A surface made largely of alanines gives a binder little to grip. The site on this NIPSNAP family protein from Microbacterium is mostly helical, with small methyl side chains, a proline and isoleucines set among acids and arginines. The chemical problem is to cover that shallow nonpolar patch while accommodating the charges around it. The binder here was a nanobody, and all structures and binding effects below were computed, not measured.

Target sequence: MITCVVTYTIDPARIEAFEAFARAWMDLVDRHGGIHHGYFLPSEGASDEALALFTFPSLADYEVYRTRFGVDPEFIAADRIRDESGCVLRYERTFMRPLLPSDL

Starting nanobody: QVQLQESGGGLVQAGGSLRLSCAASGSSVIYLTMGWYRQAPGKQRELVAHSFSNGVTYYADSVKGRFTISRDNAKNTVYLQMNSLKPEDTAVYYCNALGRAGSPGYDEYWGQGTQVTVSS

This is the structural model for those sequences.
């Protein structure tokens, strides 16, 4: 199991566009072989930081999921939300081994 | 091949309402990602709303709370309900669909556009 940790710098004025992007993306991860653990949005503290966590069985499975980005209509539509709104200013991905409360 | 036909544009007073329709043929809208774009004179075409096949919707900040995208699967039609219209909403409105090609990749389809004019 490998968890992709995405840290976002977002435009706070565009938070609702980011939420729509996130809702679409969570469904896409689930349909393309992953388990999404959710998006975590600004509440107290920094107004422009968000976090997403999702897990695949392996990096090879993550790479298969990545192949859908340029060809799946719903990934393309989600990318258009991000690009047209400008809600994401920067992001970074880190791959980590998960240790979750529900682990068996 | 998917074809899109818009209707419902016209002239309306500020504060009024219009309902745009986009009738699709050649595929069921349940397999398509549907959207509305608009282009004002001298401006770039901009995304107004998206409806994902799973029910997720997106609205541009300029129209959020005033516009609603919806589907009628039985009529194979997508709507844009536009309320509280402003002169700034004056544009040609285009229906857009994204669908799976018969080969790798996706296809993109556009309607002809319908003019919306909002007078003050």
């Amino acid at each position: 199991m490998i968890t992709c940790v995405v840290t976002y710098t977002i435009d706070p004025a565009r938070i609702e566009a980011f939420e729509a992007f996130a809702r679409a993306w969570m469904d896409l991860v689930d349909r393309h072989g992953g388990i999404h653990h959710g998006y975590f949005l600004p509440s107290e503290g920094a107004s422009d930081e968000a976090l997403a966590l999702f897990t695949f069985p392996s990096l090879a499975d993550y790479e298969v999921y990545r192949t859908r980005f340029g060809v799946d209509p719903e990934f393309i539509a989600a990318d258009r939300i991000r690009d047209e709104s400008g809600c994401v200013l920067r992001y970074e991905r880190t791959f980590m081994r998960p240790l979750l409360p529900s682990d068996l | 091949q998917v074809q899109l036909q818009e209707s419902g544009g016209g002239l309306v007073q500020a504060g009024g309402s219009l309902r745009l329709s986009c009738a699709a043929s050649g595929s069921s809208v349940i397999y398509l990602t549907m959207g509305w774009y608009r282009q004002a004179p001298g401006k770039q075409r901009e995304l107004v709303a998206h409806s994902f096949s799973n029910g997720v919707t997106y609205y541009a900040d300029s129209v959020k709370g005033r516009f609603t995208i919806s589907r009628d699967n039985a009529k194979n039609t997508v709507y844009l309900q536009m309320n509280s219209l402003k002169p700034e909403d004056t544009a040609v409105y285009y229906c857009n669909a994204l669908g799976r090609a018969g080969s790798p990749g996706y296809d993109e389809y556009w309607g002809q556009g319908t003019q919306v004019t909002v007078s003050s």

Numbering runs sequentially along each chain, not by an antibody scheme. In the starting model, the nanobody's CDR2 lay across the target's Ala24, Ala77 and Ile81, CDR3 covered Pro73 and Ile76, and framework residues reached Arg14, Glu16, Arg80 and Glu84. Each mutant was made from the best design so far and compared with it.

The first mutant, T33V in CDR1, gave a predicted gain. Threonine had only grazed the target's Pro73, Glu74 and Ala77, whereas valine packed against Glu74 and Ala77. Exchanging a hydroxyl for a methyl probably suited the nonpolar alanine, even though the binder's Arg100 now lay near the target's like-charged Arg31. Val33 was kept.

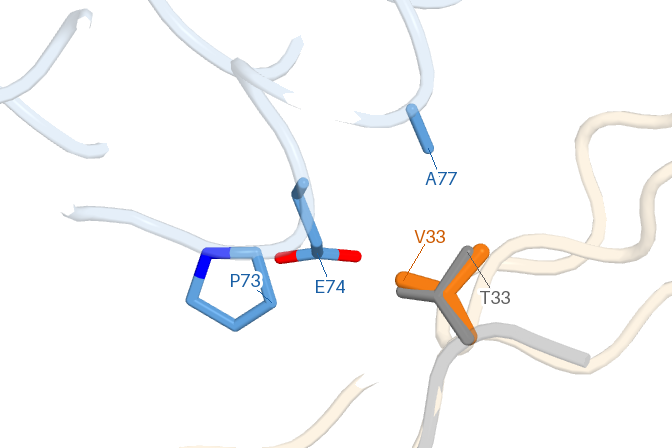
T33V beside the target's Pro73, Glu74 and Ala77, with the old side chain in gray, the new one in orange and target residues in blue. Each close-up shows one of several predicted models, with close polar atoms joined by dashes; only those that persist from model to model count as bonds in the text.

Y106P in CDR3 was far less likely to bind, by the model. The tyrosine had rested on the target's Pro73 and Ile76, and with proline the nanobody could not be placed reliably. Proline removes the aromatic surface and constrains the backbone, and either could have been responsible.

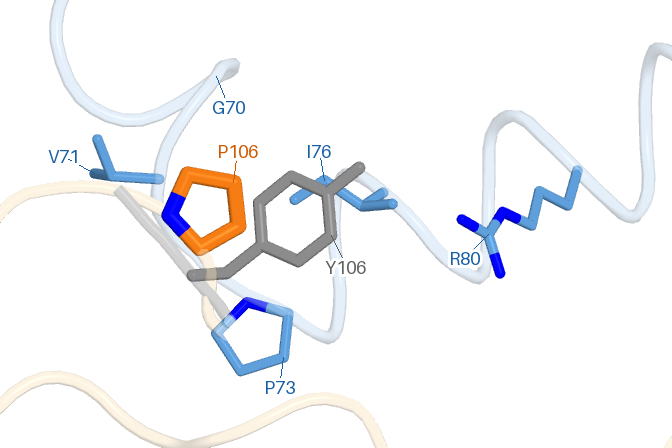
Y106P with the target's Gly70, Val71, Pro73, Ile76 and Arg80.

G99E, also in CDR3, scored below the best design so far. Glutamate, like glycine, merely brushed the target's Pro73. Contacts shifted in CDR2, where the binder's His50 left the target's Ala77 and Phe52 left Glu74. The loop may need glycine's flexibility, but the local contacts do not explain the result.

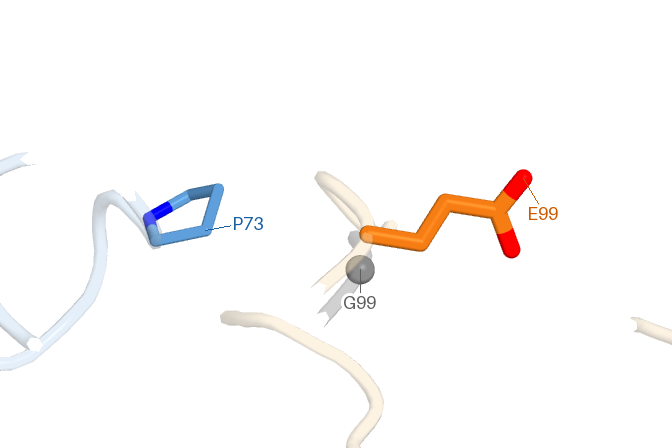
G99E next to the target's Pro73.

With H50Y in CDR2, the model predicted a gain. Histidine had packed only on the target's Ala77, while tyrosine also reached Arg80 and Ile81 and hydrogen-bonded to Arg80. A longer aromatic side chain with a polar tip seems well matched to a spot where nonpolar surface meets an arginine. Tyr50 was carried forward, although the binder's Asn54 lost its hydrogen bond to the target's Asp27.

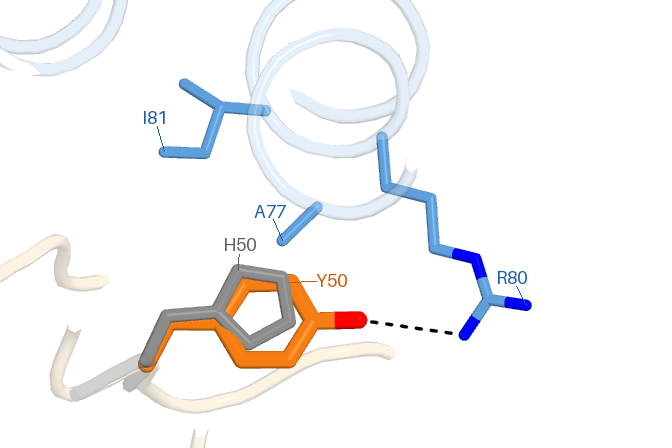
H50Y with the target's Ala77, Arg80 and Ile81.

L98Q in CDR3 brought a large predicted loss. Leucine had sat against the target's Pro73 and Ala77, and the glutamine mutant had no dependable binding geometry. Neither of those side chains can hydrogen-bond, so an amide placed there would probably give up water for little return.

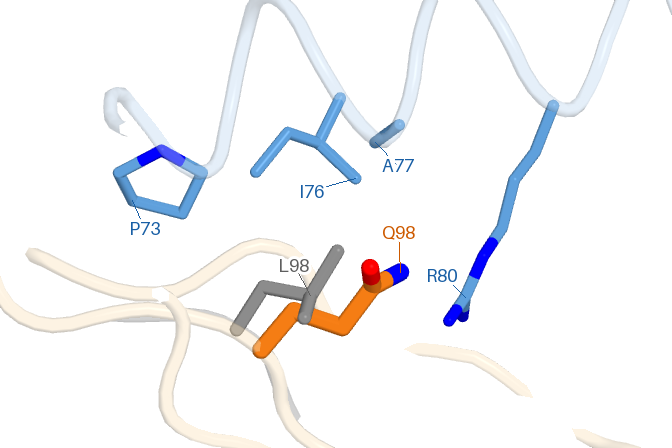
L98Q with the target's Pro73, Ile76, Ala77 and Arg80.

The CDR2 pair Y50N/F52Y scored far below the best design so far. Tyr50 had engaged the target's Ala77, Arg80 and Ile81, and Phe52 had covered Ala24, Glu74, Ala77 and Ile81. No convincing complex emerged. Shortening one side chain and adding a hydroxyl to the other both made this patch more polar, but their effects cannot be separated.

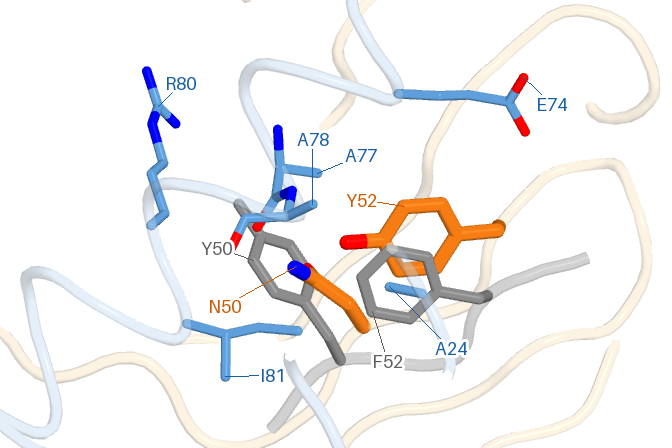
Y50N/F52Y with the target's Ala24, Glu74, Ala77, Ala78, Arg80 and Ile81.

For L98S, the prediction was a large loss. The model again failed to settle on a pose. Serine is both small and polar, and presumably could not replace leucine's cover over the target's Pro73 and Ala77.

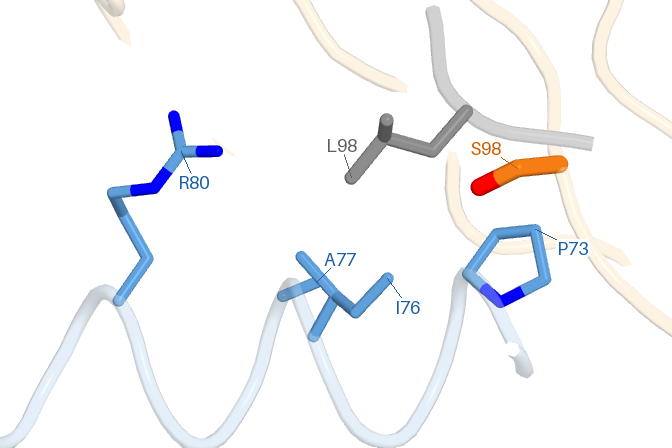
L98S with the target's Pro73, Ile76, Ala77 and Arg80.

R100K in CDR3 left predicted binding essentially unchanged. Arginine had packed on the target's Pro73 and formed a salt bridge with Asp72, but lay close to Arg31. Lysine kept only the packing. Either the salt bridge was worth little or its loss was offset by reduced repulsion. Arg100 stayed.

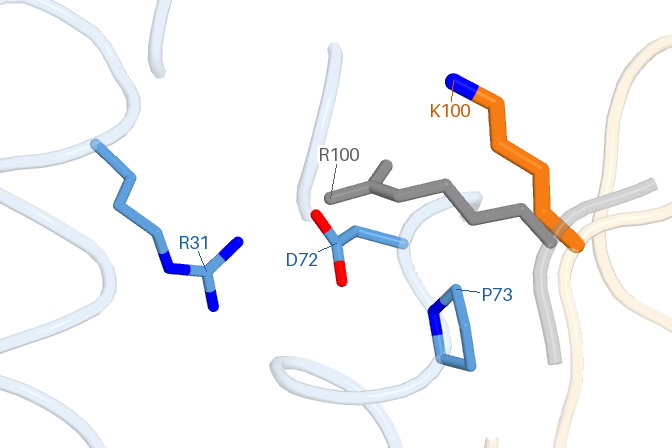
R100K with the target's Arg31, Asp72 and Pro73.

L98D/R100D made binding far less likely, by the model, and yielded no trustworthy pose. Going by the earlier structure, one carboxylate would face the target's nonpolar Pro73 and Ala77, and the other would replace the partner of Asp72 with a like charge. Given the other results at position 98, losing leucine may have been enough.

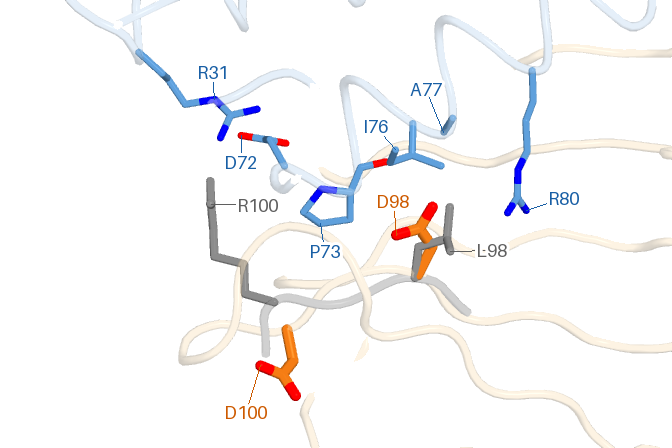
L98D/R100D laid onto the earlier design's pose, with the target's Arg31, Asp72, Pro73, Ile76, Ala77 and Arg80.

R100T/E108G, both in CDR3, produced a large predicted loss. Threonine only skimmed the target's Val71 and Pro73, and glycine gave up the salt bridge from Glu108 to the target's Arg80. The binder's Asp107 paired with that arginine instead, while Tyr106 came off Pro73. The replacement bridge apparently did not compensate, though neither substitution can be singled out.

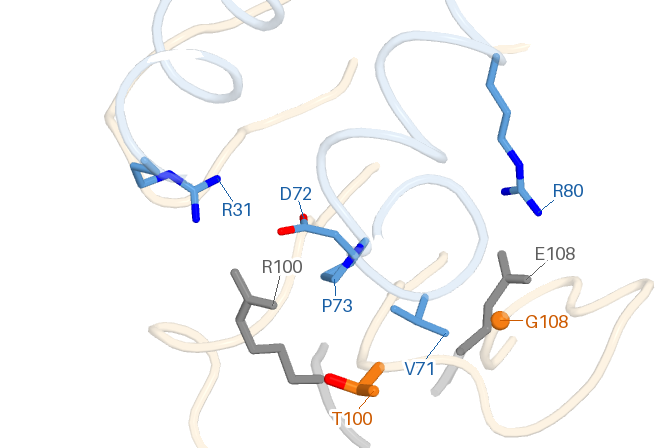
R100T/E108G with the target's Arg31, Val71, Asp72, Pro73 and Arg80.

N96W, at the base of CDR3, scored far below the best design so far. Asparagine had hardly touched the target's Arg80, and tryptophan made only glancing contact with it and Ala77. Meanwhile the binder's Tyr37 and Tyr50 lost their hydrogen bonds to Arg80, and Leu47 came away from the target's Glu84. The bulky ring probably disturbed its neighbors without packing well itself.

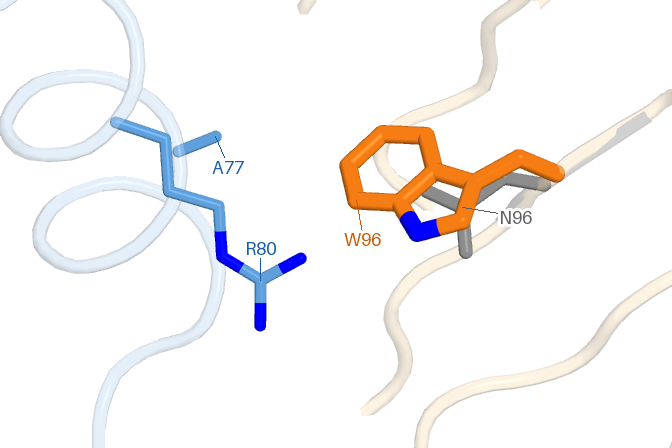
N96W with the target's Ala77 and Arg80.

F52W in CDR2 was less likely to bind, by the model. Tryptophan kept phenylalanine's contacts with the target's Ala24, Glu74, Ala77 and Ile81, added Ala78 and hydrogen-bonded to the backbone of Glu74. However, the binder's Ser53 lost its hydrogen bond to Glu74, and Val56 moved from the target's Ala20 and Arg23 to Asp27. The larger ring may have made its extra contacts at the expense of the loop's fit.

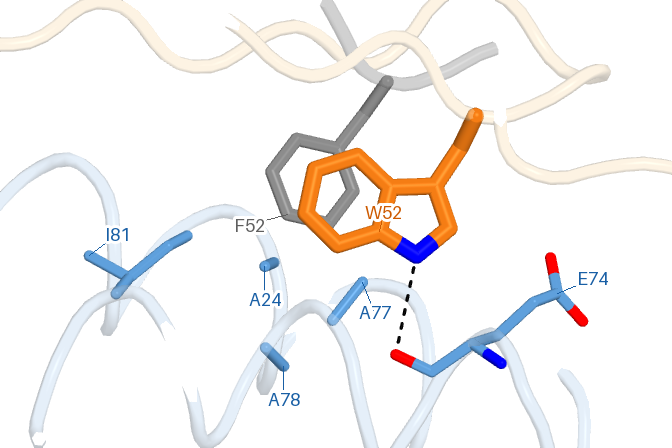
F52W with the target's Ala24, Glu74, Ala77, Ala78 and Ile81.

L32K/S103R, in CDR1 and CDR3 respectively, gave a predicted gain. Leu32 had made no lasting contact, but lysine packed on the target's Pro73 and Glu74. Position 103 stayed clear of the target with either side chain. The binder's Asn54 regained its hydrogen bond to the target's Asp27, while Ser53 lost its own to Glu74. The new packing or the added positive charge near an acidic surface could have helped, but neither substitution was tested alone. Both were kept.

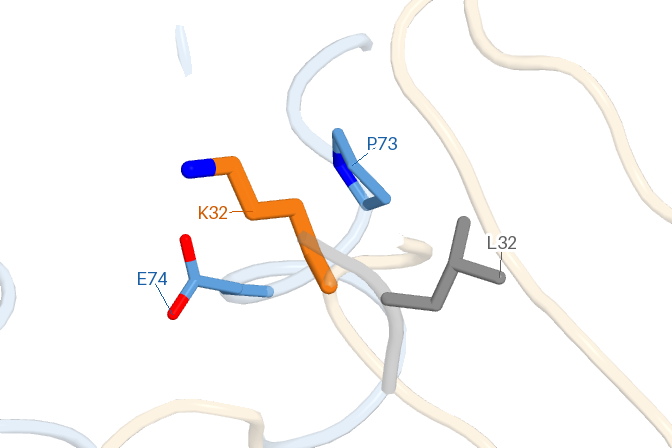
L32K with the target's Pro73 and Glu74.

Y50W led to a large predicted loss. Tryptophan still packed on the target's Ala77 and Arg80 but lacked tyrosine's hydrogen bond to the arginine. The binder's Leu47 and Tyr58 also lost the target's Glu84 and Ser85, respectively, and a new salt bridge from Lys32 to Glu74 did not make up the difference. Tyrosine's shape and hydroxyl seem to matter more here than aromatic area.

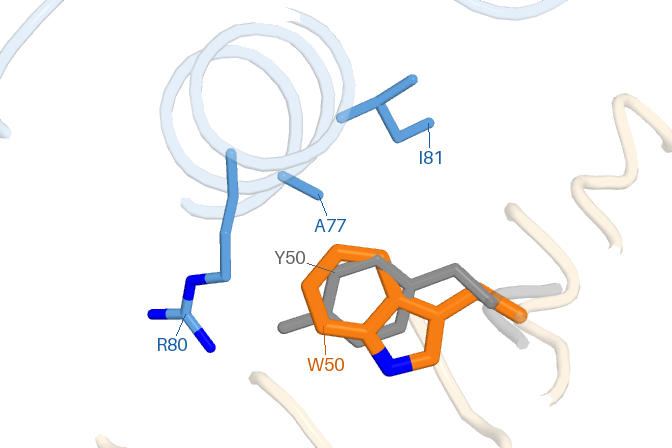
Y50W with the target's Ala77, Arg80 and Ile81.

L98G scored far below the best design so far. Glycine scarcely met the target's Pro73 and no longer covered Ala77. The binder's Lys32 and Arg100 also came off Pro73, and Phe52 off Glu74. Since glycine brings no polar side chain, the common problem at position 98 was probably the loss of leucine's nonpolar bulk.

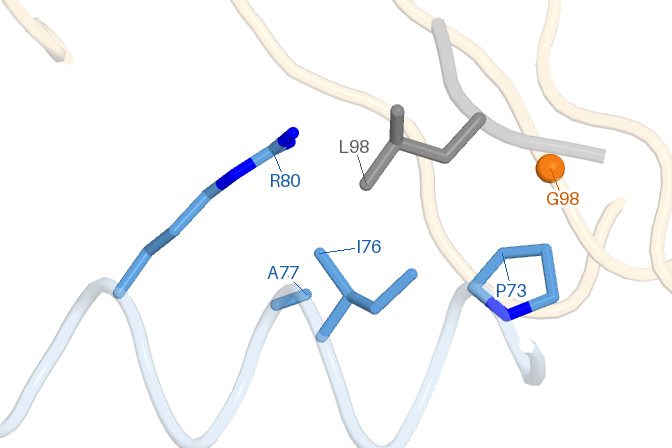
L98G with the target's Pro73, Ile76, Ala77 and Arg80.

F52Q/Y58L in CDR2 was far less likely to bind, by the model, which found no reliable arrangement. The pair removed the Phe52 ring from the target's Ala24, Glu74, Ala77 and Ile81, and the Tyr58 ring from Ala17, Ala20, Ile81 and Ser85. Flat rings plausibly suit this shallow surface, although each substitution's share of the loss is unknown.

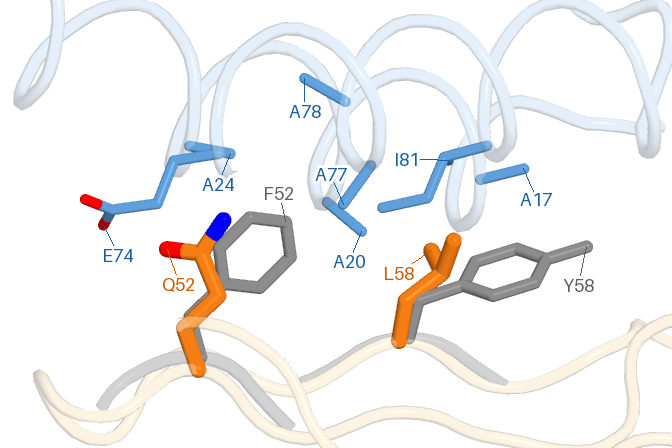
F52Q/Y58L laid onto the earlier design's pose, with the target's Ala17, Ala20, Ala24, Glu74, Ala77, Ala78 and Ile81.

P104M/G105W in CDR3 came out as a predicted loss. Methionine brushed the target's Arg68 and Val71, where proline had made no steady contact, and tryptophan touched Val71 as lightly as glycine had. The binder's Asn54 lost its hydrogen bond to the target's Asp27. Replacing a proline and a glycine may have altered the turn, with no firm packing in exchange.

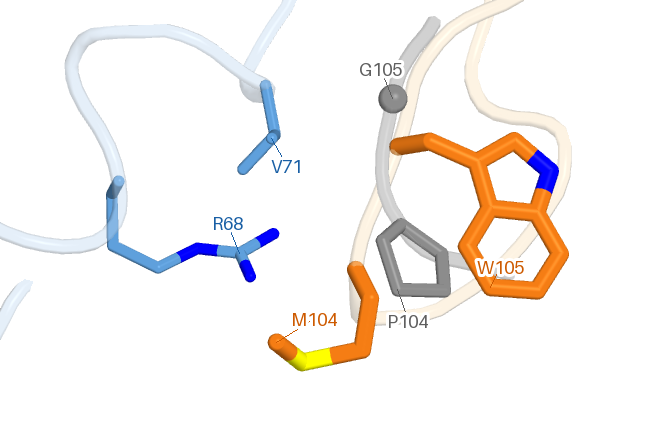
P104M/G105W with the target's Arg68 and Val71.

The best design overall was therefore L32K/T33V/H50Y/S103R. It scored far above the starting nanobody, and its interface was predicted with confidence.

Final nanobody: QVQLQESGGGLVQAGGSLRLSCAASGSSVIYKVMGWYRQAPGKQRELVAYSFSNGVTYYADSVKGRFTISRDNAKNTVYLQMNSLKPEDTAVYYCNALGRAGRPGYDEYWGQGTQVTVSS

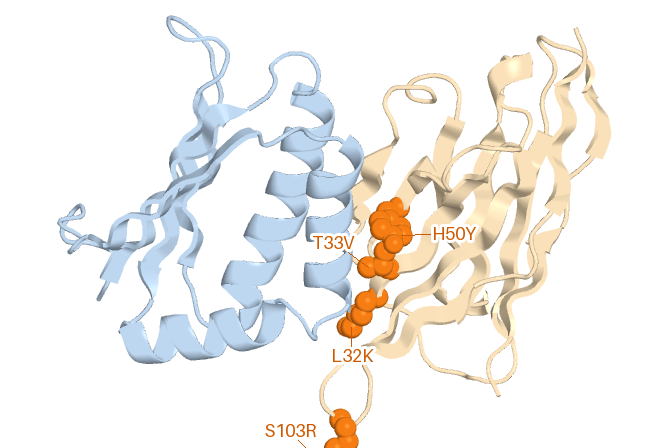
The final complex, with the target in pale blue, the binder in pale orange and the side chains that differ from the start as orange spheres.

For this target, the predictions favor closely fitted nonpolar cover over Pro73, Ala77 and Ile81. On the binder, that means leucine at 98, valine at 33, phenylalanine at 52 and tyrosine at 106, with Tyr58 extending the cover to the target's Ala17 and Ala20, though its importance was not tested alone. The target's Arg80 is the main polar anchor. In the final model it was held by Tyr50, whose ring and hydroxyl both appear useful, and by Tyr106 and the carboxylate of Glu108. Long basic side chains fit at the rim, with arginine or lysine at 100 and lysine at 32, the latter supported only together with Arg103.

The predictions argue against small or polar residues at 98, proline at 106, glutamate at 99 and paired changes that strip away the CDR2 rings. They also disfavor bulk for its own sake: tryptophan scored lower at 50, 52 and 96, and at 105 alongside Met104. A new contact is best judged together with what happens to its neighbors.